# Antibody substitutions against a DUF7264 domain-containing protein

The surface this antibody Fv covered in the models was mostly strand, edged by loops and a short helix, on the DUF7264 domain-containing protein of Nocardioides kribbensis. All structures here were computed, so every effect on binding is a prediction rather than a measurement.

Target sequence: MTTLKLGVDPGDMELILTDGADFRADIIKEEGGVDTNWPAGTSLTLSITGDAATYAWPAVIAGATASWSVDKADTALIAARSKVRLIYVNGTTDRVLFSGVVSRRG

Starting Fv: VH: QVQLQQPGTELVKPGASVKLSCKASGYTFLNYYMHWVKQRPGQGLEWIGHIFPAIGVTNYNEKFKRMATLTVDKSSSTAYMQLSSLTSEDSAVYYCARVLGPNNRALGYWGQGTSVTVSS VL: EIQMTQTTSSLSASLGDRVTISCRASQDIKNYLNWYQQKPDGTVKLLIYYASKLQSGVPSRFSGSGSGTDYSLTISNLEQEDIATYFCQQSLSWLQTFGGGTKLEIK

Structure prediction before any mutation:
Amino acid sequence: MTTLKLGVDPGDMELILTDGADFRADIIKEEGGVDTNWPAGTSLTLSITGDAATYAWPAVIAGATASWSVDKADTALIAARSKVRLIYVNGTTDRVLFSGVVSRRG
Amino acid sequence: QVQLQQPGTELVKPGASVKLSCKASGYTFLNYYMHWVKQRPGQGLEWIGHIFPAIGVTNYNEKFKRMATLTVDKSSSTAYMQLSSLTSEDSAVYYCARVLGPNNRALGYWGQGTSVTVSS
Amino acid sequence: EIQMTQTTSSLSASLGDRVTISCRASQDIKNYLNWYQQKPDGTVKLLIYYASKLQSGVPSRFSGSGSGTDYSLTISNLEQEDIATYFCQQSLSWLQTFGGGTKLEIK
Repeated sequence: MTTLKLGVDPGDMELILTDGADFRADIIKEEGGVDTNWPAGTSLTLSITGDAATYAWPAVIAGATASWSVDKADTALIAARSKVRLIYVNGTTDRVLFSGVVSRRG
Repeated sequence: QVQLQQPGTELVKPGASVKLSCKASGYTFLNYYMHWVKQRPGQGLEWIGHIFPAIGVTNYNEKFKRMATLTVDKSSSTAYMQLSSLTSEDSAVYYCARVLGPNNRALGYWGQGTSVTVSS
Repeated sequence: EIQMTQTTSSLSASLGDRVTISCRASQDIKNYLNWYQQKPDGTVKLLIYYASKLQSGVPSRFSGSGSGTDYSLTISNLEQEDIATYFCQQSLSWLQTFGGGTKLEIK
């Protein structure tokens, strides 16, 4: 028997946080090998679920680039192995683009 | 120009619920935490909780977790706080406030506050 | 939770004075300390963030200082419009807490 699968799995991700450091990262939107702008009105957010709280870290979007700059006070709140999702929101569209865990480095 | 509009007053009977609104304009509503703060007459400021509008993430002060519920309406750029099972201790001014920036938890912009009066 | 203490609840000063309002945290808050002004009509605005950074549009007679557990707001050359209550607040943790406030009056 064949099982029908409907839907699209999110990509896998790892969020790496270094003790005592800010978190900085960029991602670039690409379609067919070409950098393409994020649609107007796009929100990209790292959603991090800890034991006591859930944290939202929004990106700043410029053209095809989404950038994070998260202060070390905020990164210090996040435990290793916390669940993380990269969530896309635009108008009526909500998508989990990537999902994974936090890894901490000493 | 960032603006947060709140109604001026609400009169509520003990045991009832109220839903307070905070209409945002002048910025991208989805991308900034919205906070709620309580102040009883002659008292200091008390943090209730916050919501990140794009994805609905909330965190609450444990003191308020059983009576306050934070929601947003993305299409109208409006944040809401529902307060339930009200008593006279809940008579207060309730402020909404937006963080200064995505990376800054200071409360950069404040509404004028809604004065809630709970009386029989 | 991190407790914030403003031991002076009320302060009287004259126009032109230099006043200092103190704030103490129950633990090191690593300069994640903000100052707010609440006018008598209830209007609240941010004055200082990250202990010493001046918010846009705030007069330079306001300044913040301190580190660790001990912080201060200083108003030089006090003006009539500075009649207000001043609150400190820690934003190190997501569970944010405020000091009890210091009411400033002109004598």

Numbering is sequential along each chain. At the start, heavy-chain Y33, F52, I55 and V57 lay against target strand residues T45, T54, A56, P58 and I87. Light-chain Y32 and heavy-chain R105 met the acidic patch around target D71 and D74. Each trial was compared with its parent, the best design up to that point.

## Trial 1: heavy-chain I55Y and light-chain Y32N

Heavy-chain I55Y with light-chain Y32N underperformed badly in silico. In the parent, CDR-H2 I55 had rested on target T45 and I87, while CDR-L1 Y32 had contacted target D71 and A73. The variant could not be placed reliably, leaving it unclear whether added bulk at one site or a lost ring at the other mattered more.

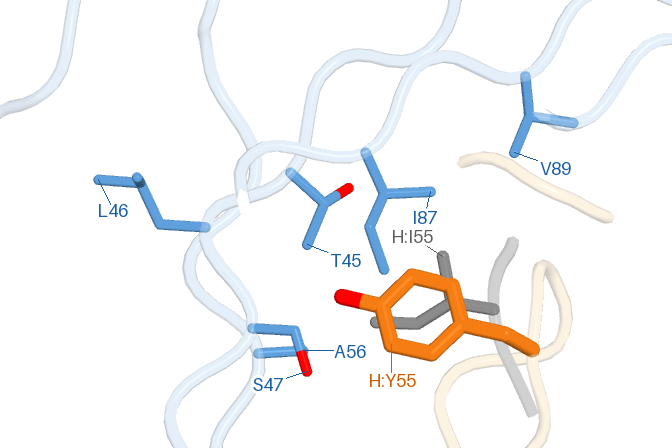
Heavy-chain I55Y near target T45, A56 and I87, with the old side chain gray, the new one orange and target residues blue. Throughout, dashed lines are the polar contacts of just the one model drawn; the text follows the consensus of the predictions, so the two can differ.

## Trial 2: heavy-chain L30H and A106P

Heavy-chain L30H and A106P together raised predicted affinity. In CDR-H1, L30 had made no lasting contact, and histidine only grazed target G41, T42 and S43. Position 106 in CDR-H3 stayed off the target. Nearby heavy-chain N103 gained packing and a backbone hydrogen bond at target P58, while heavy-chain framework K74 lost its salt bridge to target D94.

Proline may have steadied CDR-H3, and histidine may have suited the polar edge better than leucine, but neither was tested alone. Both were carried forward.

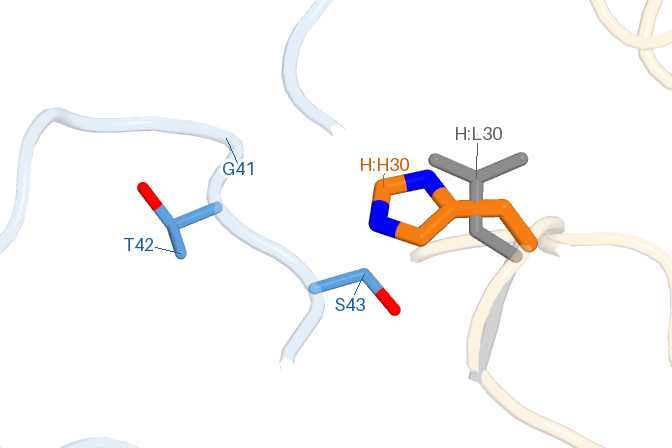
Heavy-chain L30H beside target G41, T42 and S43.

## Trial 3: light-chain Y32N

On its own, light-chain Y32N lowered predicted affinity. Tyrosine had hydrogen-bonded to target D71 and lain against D71 and A73, whereas asparagine just brushed A73. Heavy-chain V57 also lost contact with target A56. The short amide probably lacked the reach to engage the aspartate.

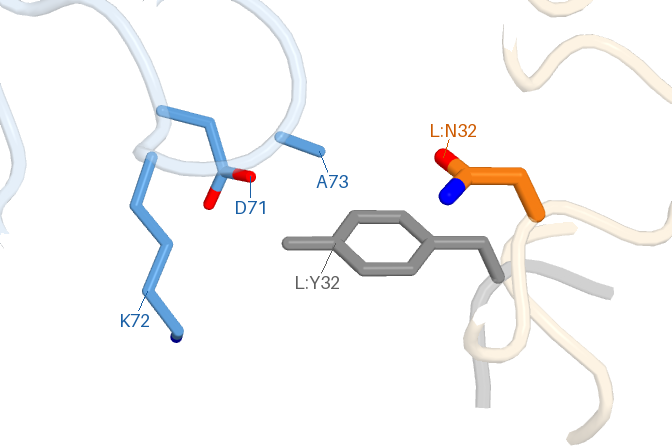
Light-chain Y32N near target D71, K72 and A73.

## Trial 4: heavy-chain Y33V

Predicted affinity fell sharply with heavy-chain Y33V. This CDR-H1 tyrosine had both packed against target A56 and hydrogen-bonded to its backbone. No dependable complex emerged with valine, which is shorter and has no hydroxyl, suggesting that the tyrosine helped anchor the Fv on the strand.

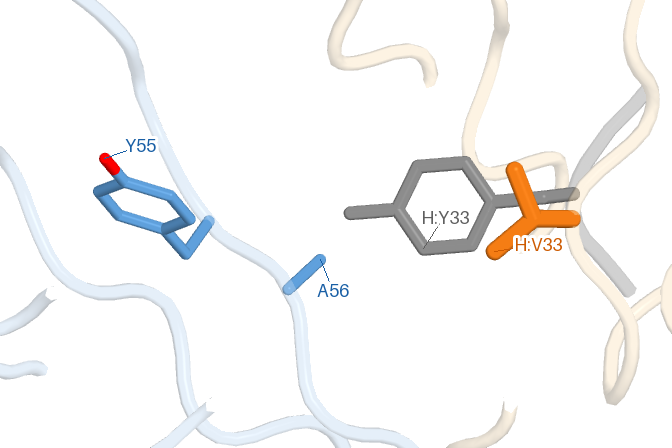
Heavy-chain Y33V beside target Y55 and A56.

## Trial 5: heavy-chain V57N and light-chain Y32K

The pairing of heavy-chain V57N and light-chain Y32K fell far below the parent in silico. Valine had covered target T54 and A56; asparagine kept only T54, adding a hydrogen bond there. Lysine replaced tyrosine's contacts to target D71 with a salt bridge and still touched A73. Heavy-chain N103 no longer packed on target P58. The new polar contacts may not have repaid the lost packing, though the two effects could not be separated.

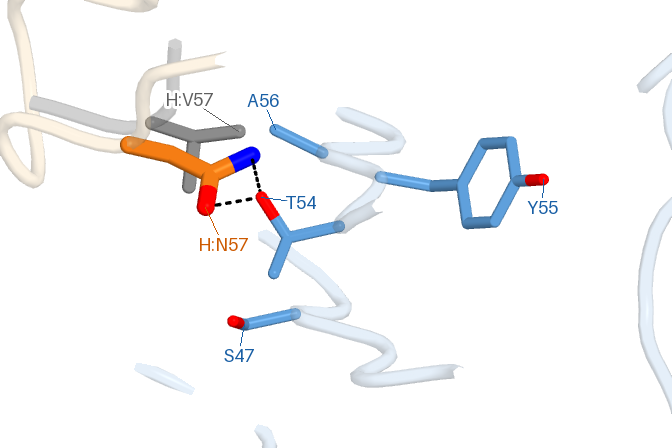
Heavy-chain V57N near target T54 and A56.

## Trial 6: heavy-chain I55F and N59L

With heavy-chain I55F and N59L, predicted affinity was much lower. Phenylalanine retained isoleucine's contacts with target T45 and I87 and reached A56, which heavy-chain V57 stopped touching. In the same CDR, N59 had contacted target A53 and hydrogen-bonded to the T54 backbone, but leucine did neither. The missing bond, crowding by the ring, or both could have been responsible.

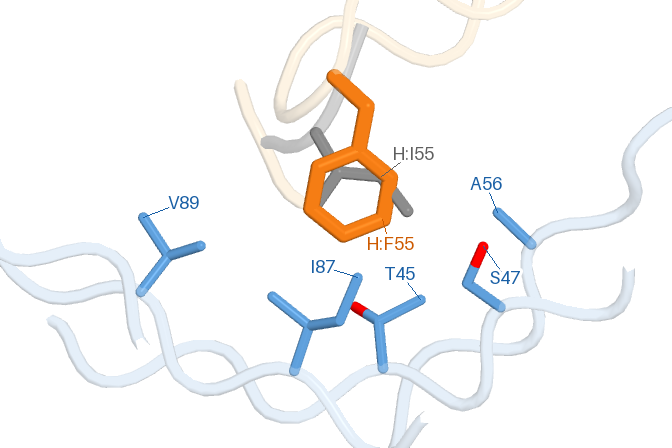
Heavy-chain I55F among target T45, A56 and I87.

## Trial 7: heavy-chain Y33P and light-chain Y32H

Heavy-chain Y33P and light-chain Y32H underperformed the parent by a wide margin in silico. Proline gave up both of tyrosine's interactions with target A56, and histidine kept target A73 but lost D71. Heavy-chain F52 came away from target T45 and P58, and heavy-chain V57 from A56. New contacts with target W57 and A52 did not compensate, plausibly because the central strand packing had loosened.

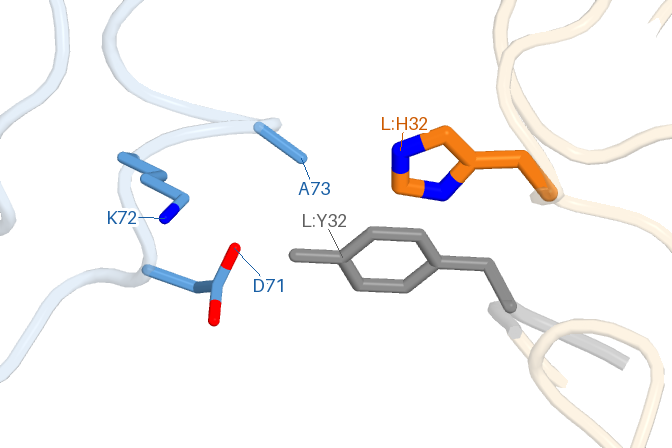
Light-chain Y32H near target D71, K72 and A73.

## Trial 8: heavy-chain I55W

The single substitution heavy-chain I55W gave far lower predicted affinity. Isoleucine had fitted against target T45 and I87, but with tryptophan the binding position was uncertain. All three aromatics tried here had fared poorly, consistent with limited room, although only this trial isolated the position.

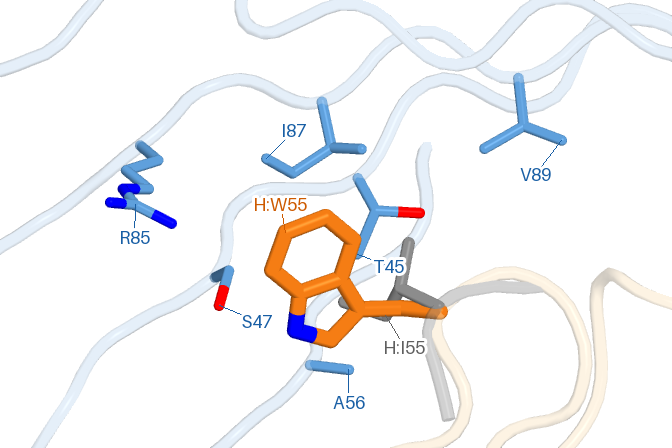
Heavy-chain I55W near target T45, I87 and V89.

## Trial 9: heavy-chain F52L and light-chain Y32W

Predicted affinity was essentially unchanged by heavy-chain F52L with light-chain Y32W. In CDR-H2, leucine kept phenylalanine's packing on target A56 and P58 but not T45. Tryptophan still covered target D71 and A73, without tyrosine's hydrogen bond. Both sites appeared to tolerate another sizeable hydrophobic side chain, unless a gain masked a loss. The parent was retained.

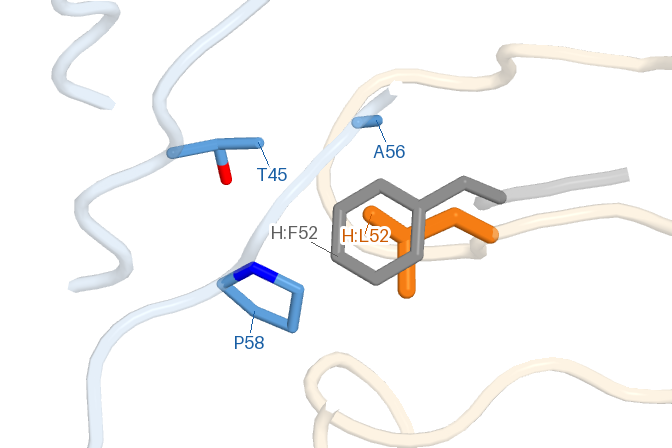
Heavy-chain F52L beside target T45, A56 and P58.

## Trial 10: heavy-chain Y33S and A54L

Combining heavy-chain Y33S with A54L caused a large drop in predicted affinity. Y33 had held target A56, and CDR-H2 A54 had lightly touched target S43 and V89. The variant had no reliable modelled arrangement. Serine was probably too short to replace tyrosine, in line with valine and proline, so little could be concluded about the leucine.

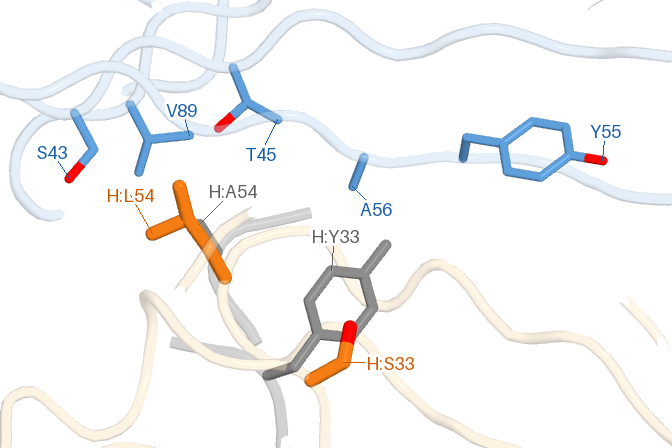
Heavy-chain A54L and Y33S near target S43, A56 and V89.

## Trial 11: light-chain W94Y

Light-chain W94Y outperformed the parent in silico. In that parent, the CDR-L3 tryptophan had packed only against target L77. Tyrosine kept L77 and added target A53 and Y55, suggesting that the smaller ring settled more readily between strand and helix. It was carried forward.

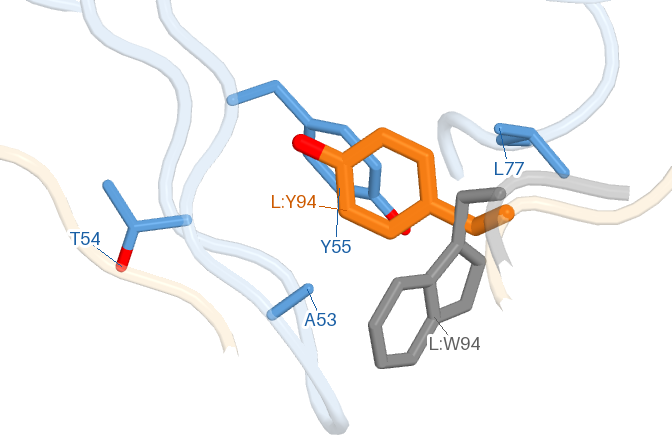
Light-chain W94Y among target A53, Y55 and L77.

## Trial 12: heavy-chain R105T and light-chain Y32K

Predicted affinity was higher with heavy-chain R105T and light-chain Y32K. The CDR-H3 arginine had formed a salt bridge with target D74, packed on A73 and hydrogen-bonded to its backbone; threonine merely skimmed D74. Lysine replaced the tyrosine contacts at target D71 with salt bridges to both D71 and D74, and kept A73. Light-chain Y94 moved from target Y55 and L77 toward A52.

In trial 5, with arginine present, the same lysine had bridged only D71. Removing a competing positive charge may have let it serve both aspartates, though that earlier variant also differed elsewhere. Both substitutions were carried forward.

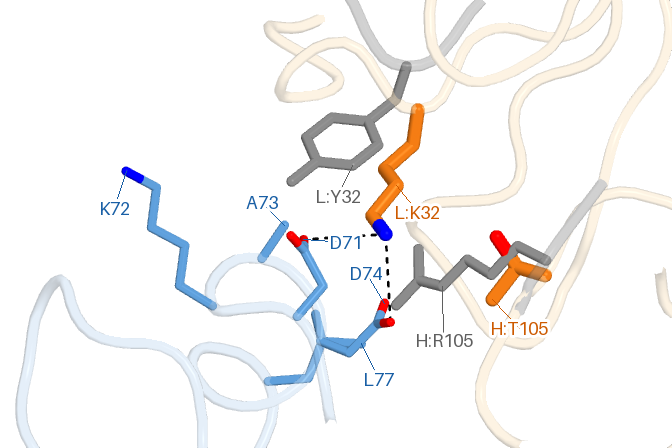
Light-chain Y32K and heavy-chain R105T near target D71, A73 and D74.

## Trial 13: heavy-chain N31H and N103Q

Heavy-chain N31H plus N103Q underperformed in silico. In CDR-H1, the parent's N31 had hydrogen-bonded to the target A59 backbone. Histidine instead bonded to the backbone at target G41 and T42 and packed along G41 to S43. Glutamine kept N103's bond to target P58 and added one to the S67 backbone, but traded packing on W57, P58 and V70 for V60.

The Fv shifted, heavy-chain H30 lost target G41 and S43, and heavy-chain Y33 stopped packing on target A56. The extra hydrogen bonds apparently did not make up for this disturbance.

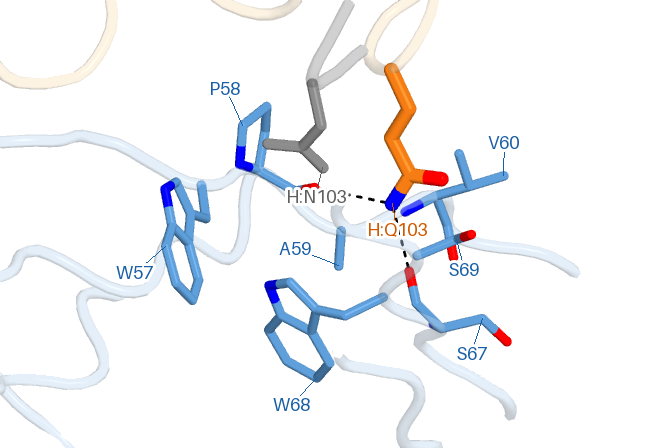
Heavy-chain N103Q near target W57, P58, V60 and S67.

## Trial 14: heavy-chain N31H and T105R

Heavy-chain N31H with the reversion T105R also gave lower predicted affinity. Histidine again exchanged target A59 for G41 to S43, and arginine restored a salt bridge to target D74, which threonine had only grazed. The Fv shifted and gained contacts at target Y55 and L77, but heavy-chain H30 and Y33 lost the same packing as in trial 13. That repetition pointed toward the shared histidine.

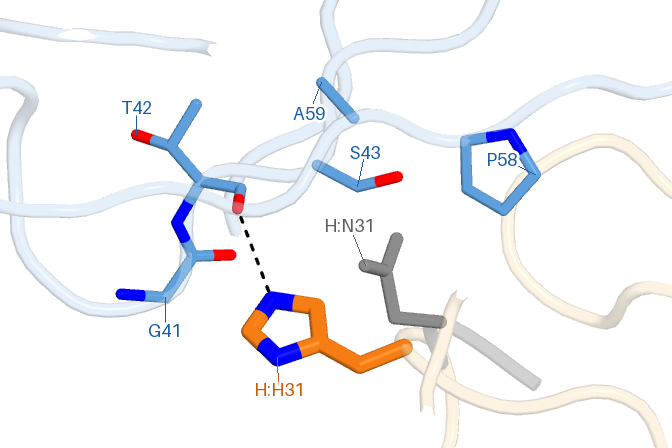
Heavy-chain N31H near target G41, T42, S43 and A59.

## Trial 15: heavy-chain V57G and P102S

A steep fall in predicted affinity followed heavy-chain V57G and P102S. Glycine removed valine's packing on target T54 and A56. In CDR-H3, proline had rested on target V60, whereas serine hardly reached P58. Heavy-chain H30 and N31 also lost their target contacts, although light-chain Y94 gained a bond to the target A52 backbone. Both substitutions removed nonpolar surface and may have loosened their loops.

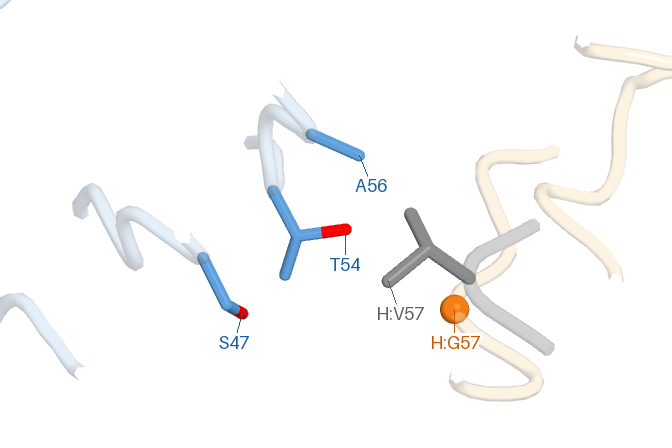
Heavy-chain V57G beside target T54 and A56.

## Trial 16: heavy-chain N31H

Alone, heavy-chain N31H greatly underperformed the parent in silico. Histidine swapped the backbone hydrogen bond at target A59 for one at T42. Heavy-chain H30 lost target G41 and S43, and heavy-chain P102 lost target V60. In all three trials, H31 seemed to displace its neighbor from the target loop. The contacts did not explain why it cost more alone than in combination.

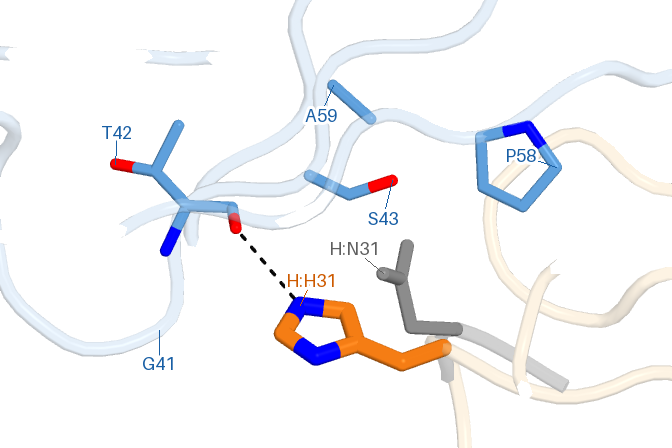
Heavy-chain N31H near target T42, S43 and A59.

## The resulting design

The best design came from trial 12 and carried heavy-chain L30H, R105T and A106P with light-chain Y32K and W94Y. Its predicted affinity was far higher than that of the starting Fv, and its interface was modelled with confidence.

Final Fv: VH: QVQLQQPGTELVKPGASVKLSCKASGYTFHNYYMHWVKQRPGQGLEWIGHIFPAIGVTNYNEKFKRMATLTVDKSSSTAYMQLSSLTSEDSAVYYCARVLGPNNTPLGYWGQGTSVTVSS VL: EIQMTQTTSSLSASLGDRVTISCRASQDIKNKLNWYQQKPDGTVKLLIYYASKLQSGVPSRFSGSGSGTDYSLTISNLEQEDIATYFCQQSLSYLQTFGGGTKLEIK

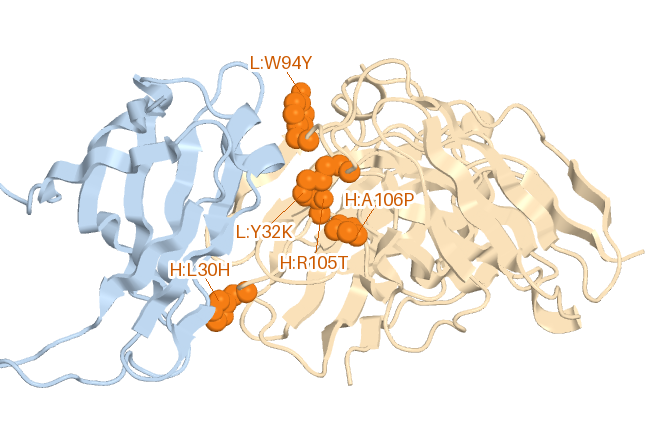
The final complex, with the target pale blue, the binder pale orange and side chains that differ from the start as orange spheres.

## What this target wants from a binder

Across the target's strands, the predictions favored close packing supported by backbone hydrogen bonds. That meant heavy-chain tyrosine at 33 for target A56, a compact hydrophobe at 55 for T45 and I87, and valine at 57 for T54 and A56. Heavy-chain 52 appeared to accept phenylalanine or leucine. Heavy-chain asparagines at 31, 59 and 103 bonded to the target backbone at A59, T54 and P58, while heavy-chain P102 covered target V60. Support for 57, 59, 102 and 103 came only from paired substitutions.

Around this core, the models favored light-chain tyrosine at 94 near target A52 and A53, and light-chain lysine at 32 for target D71 and D74 when paired with heavy-chain T105. Heavy-chain H30 and P106 were likewise favored as a pair.

The predictions argued against small residues at heavy-chain 33, aromatics at heavy-chain 55, histidine at heavy-chain 31 and asparagine at light-chain 32. New polar contacts generally did not raise predicted affinity when packing on target A56 or P58 was lost.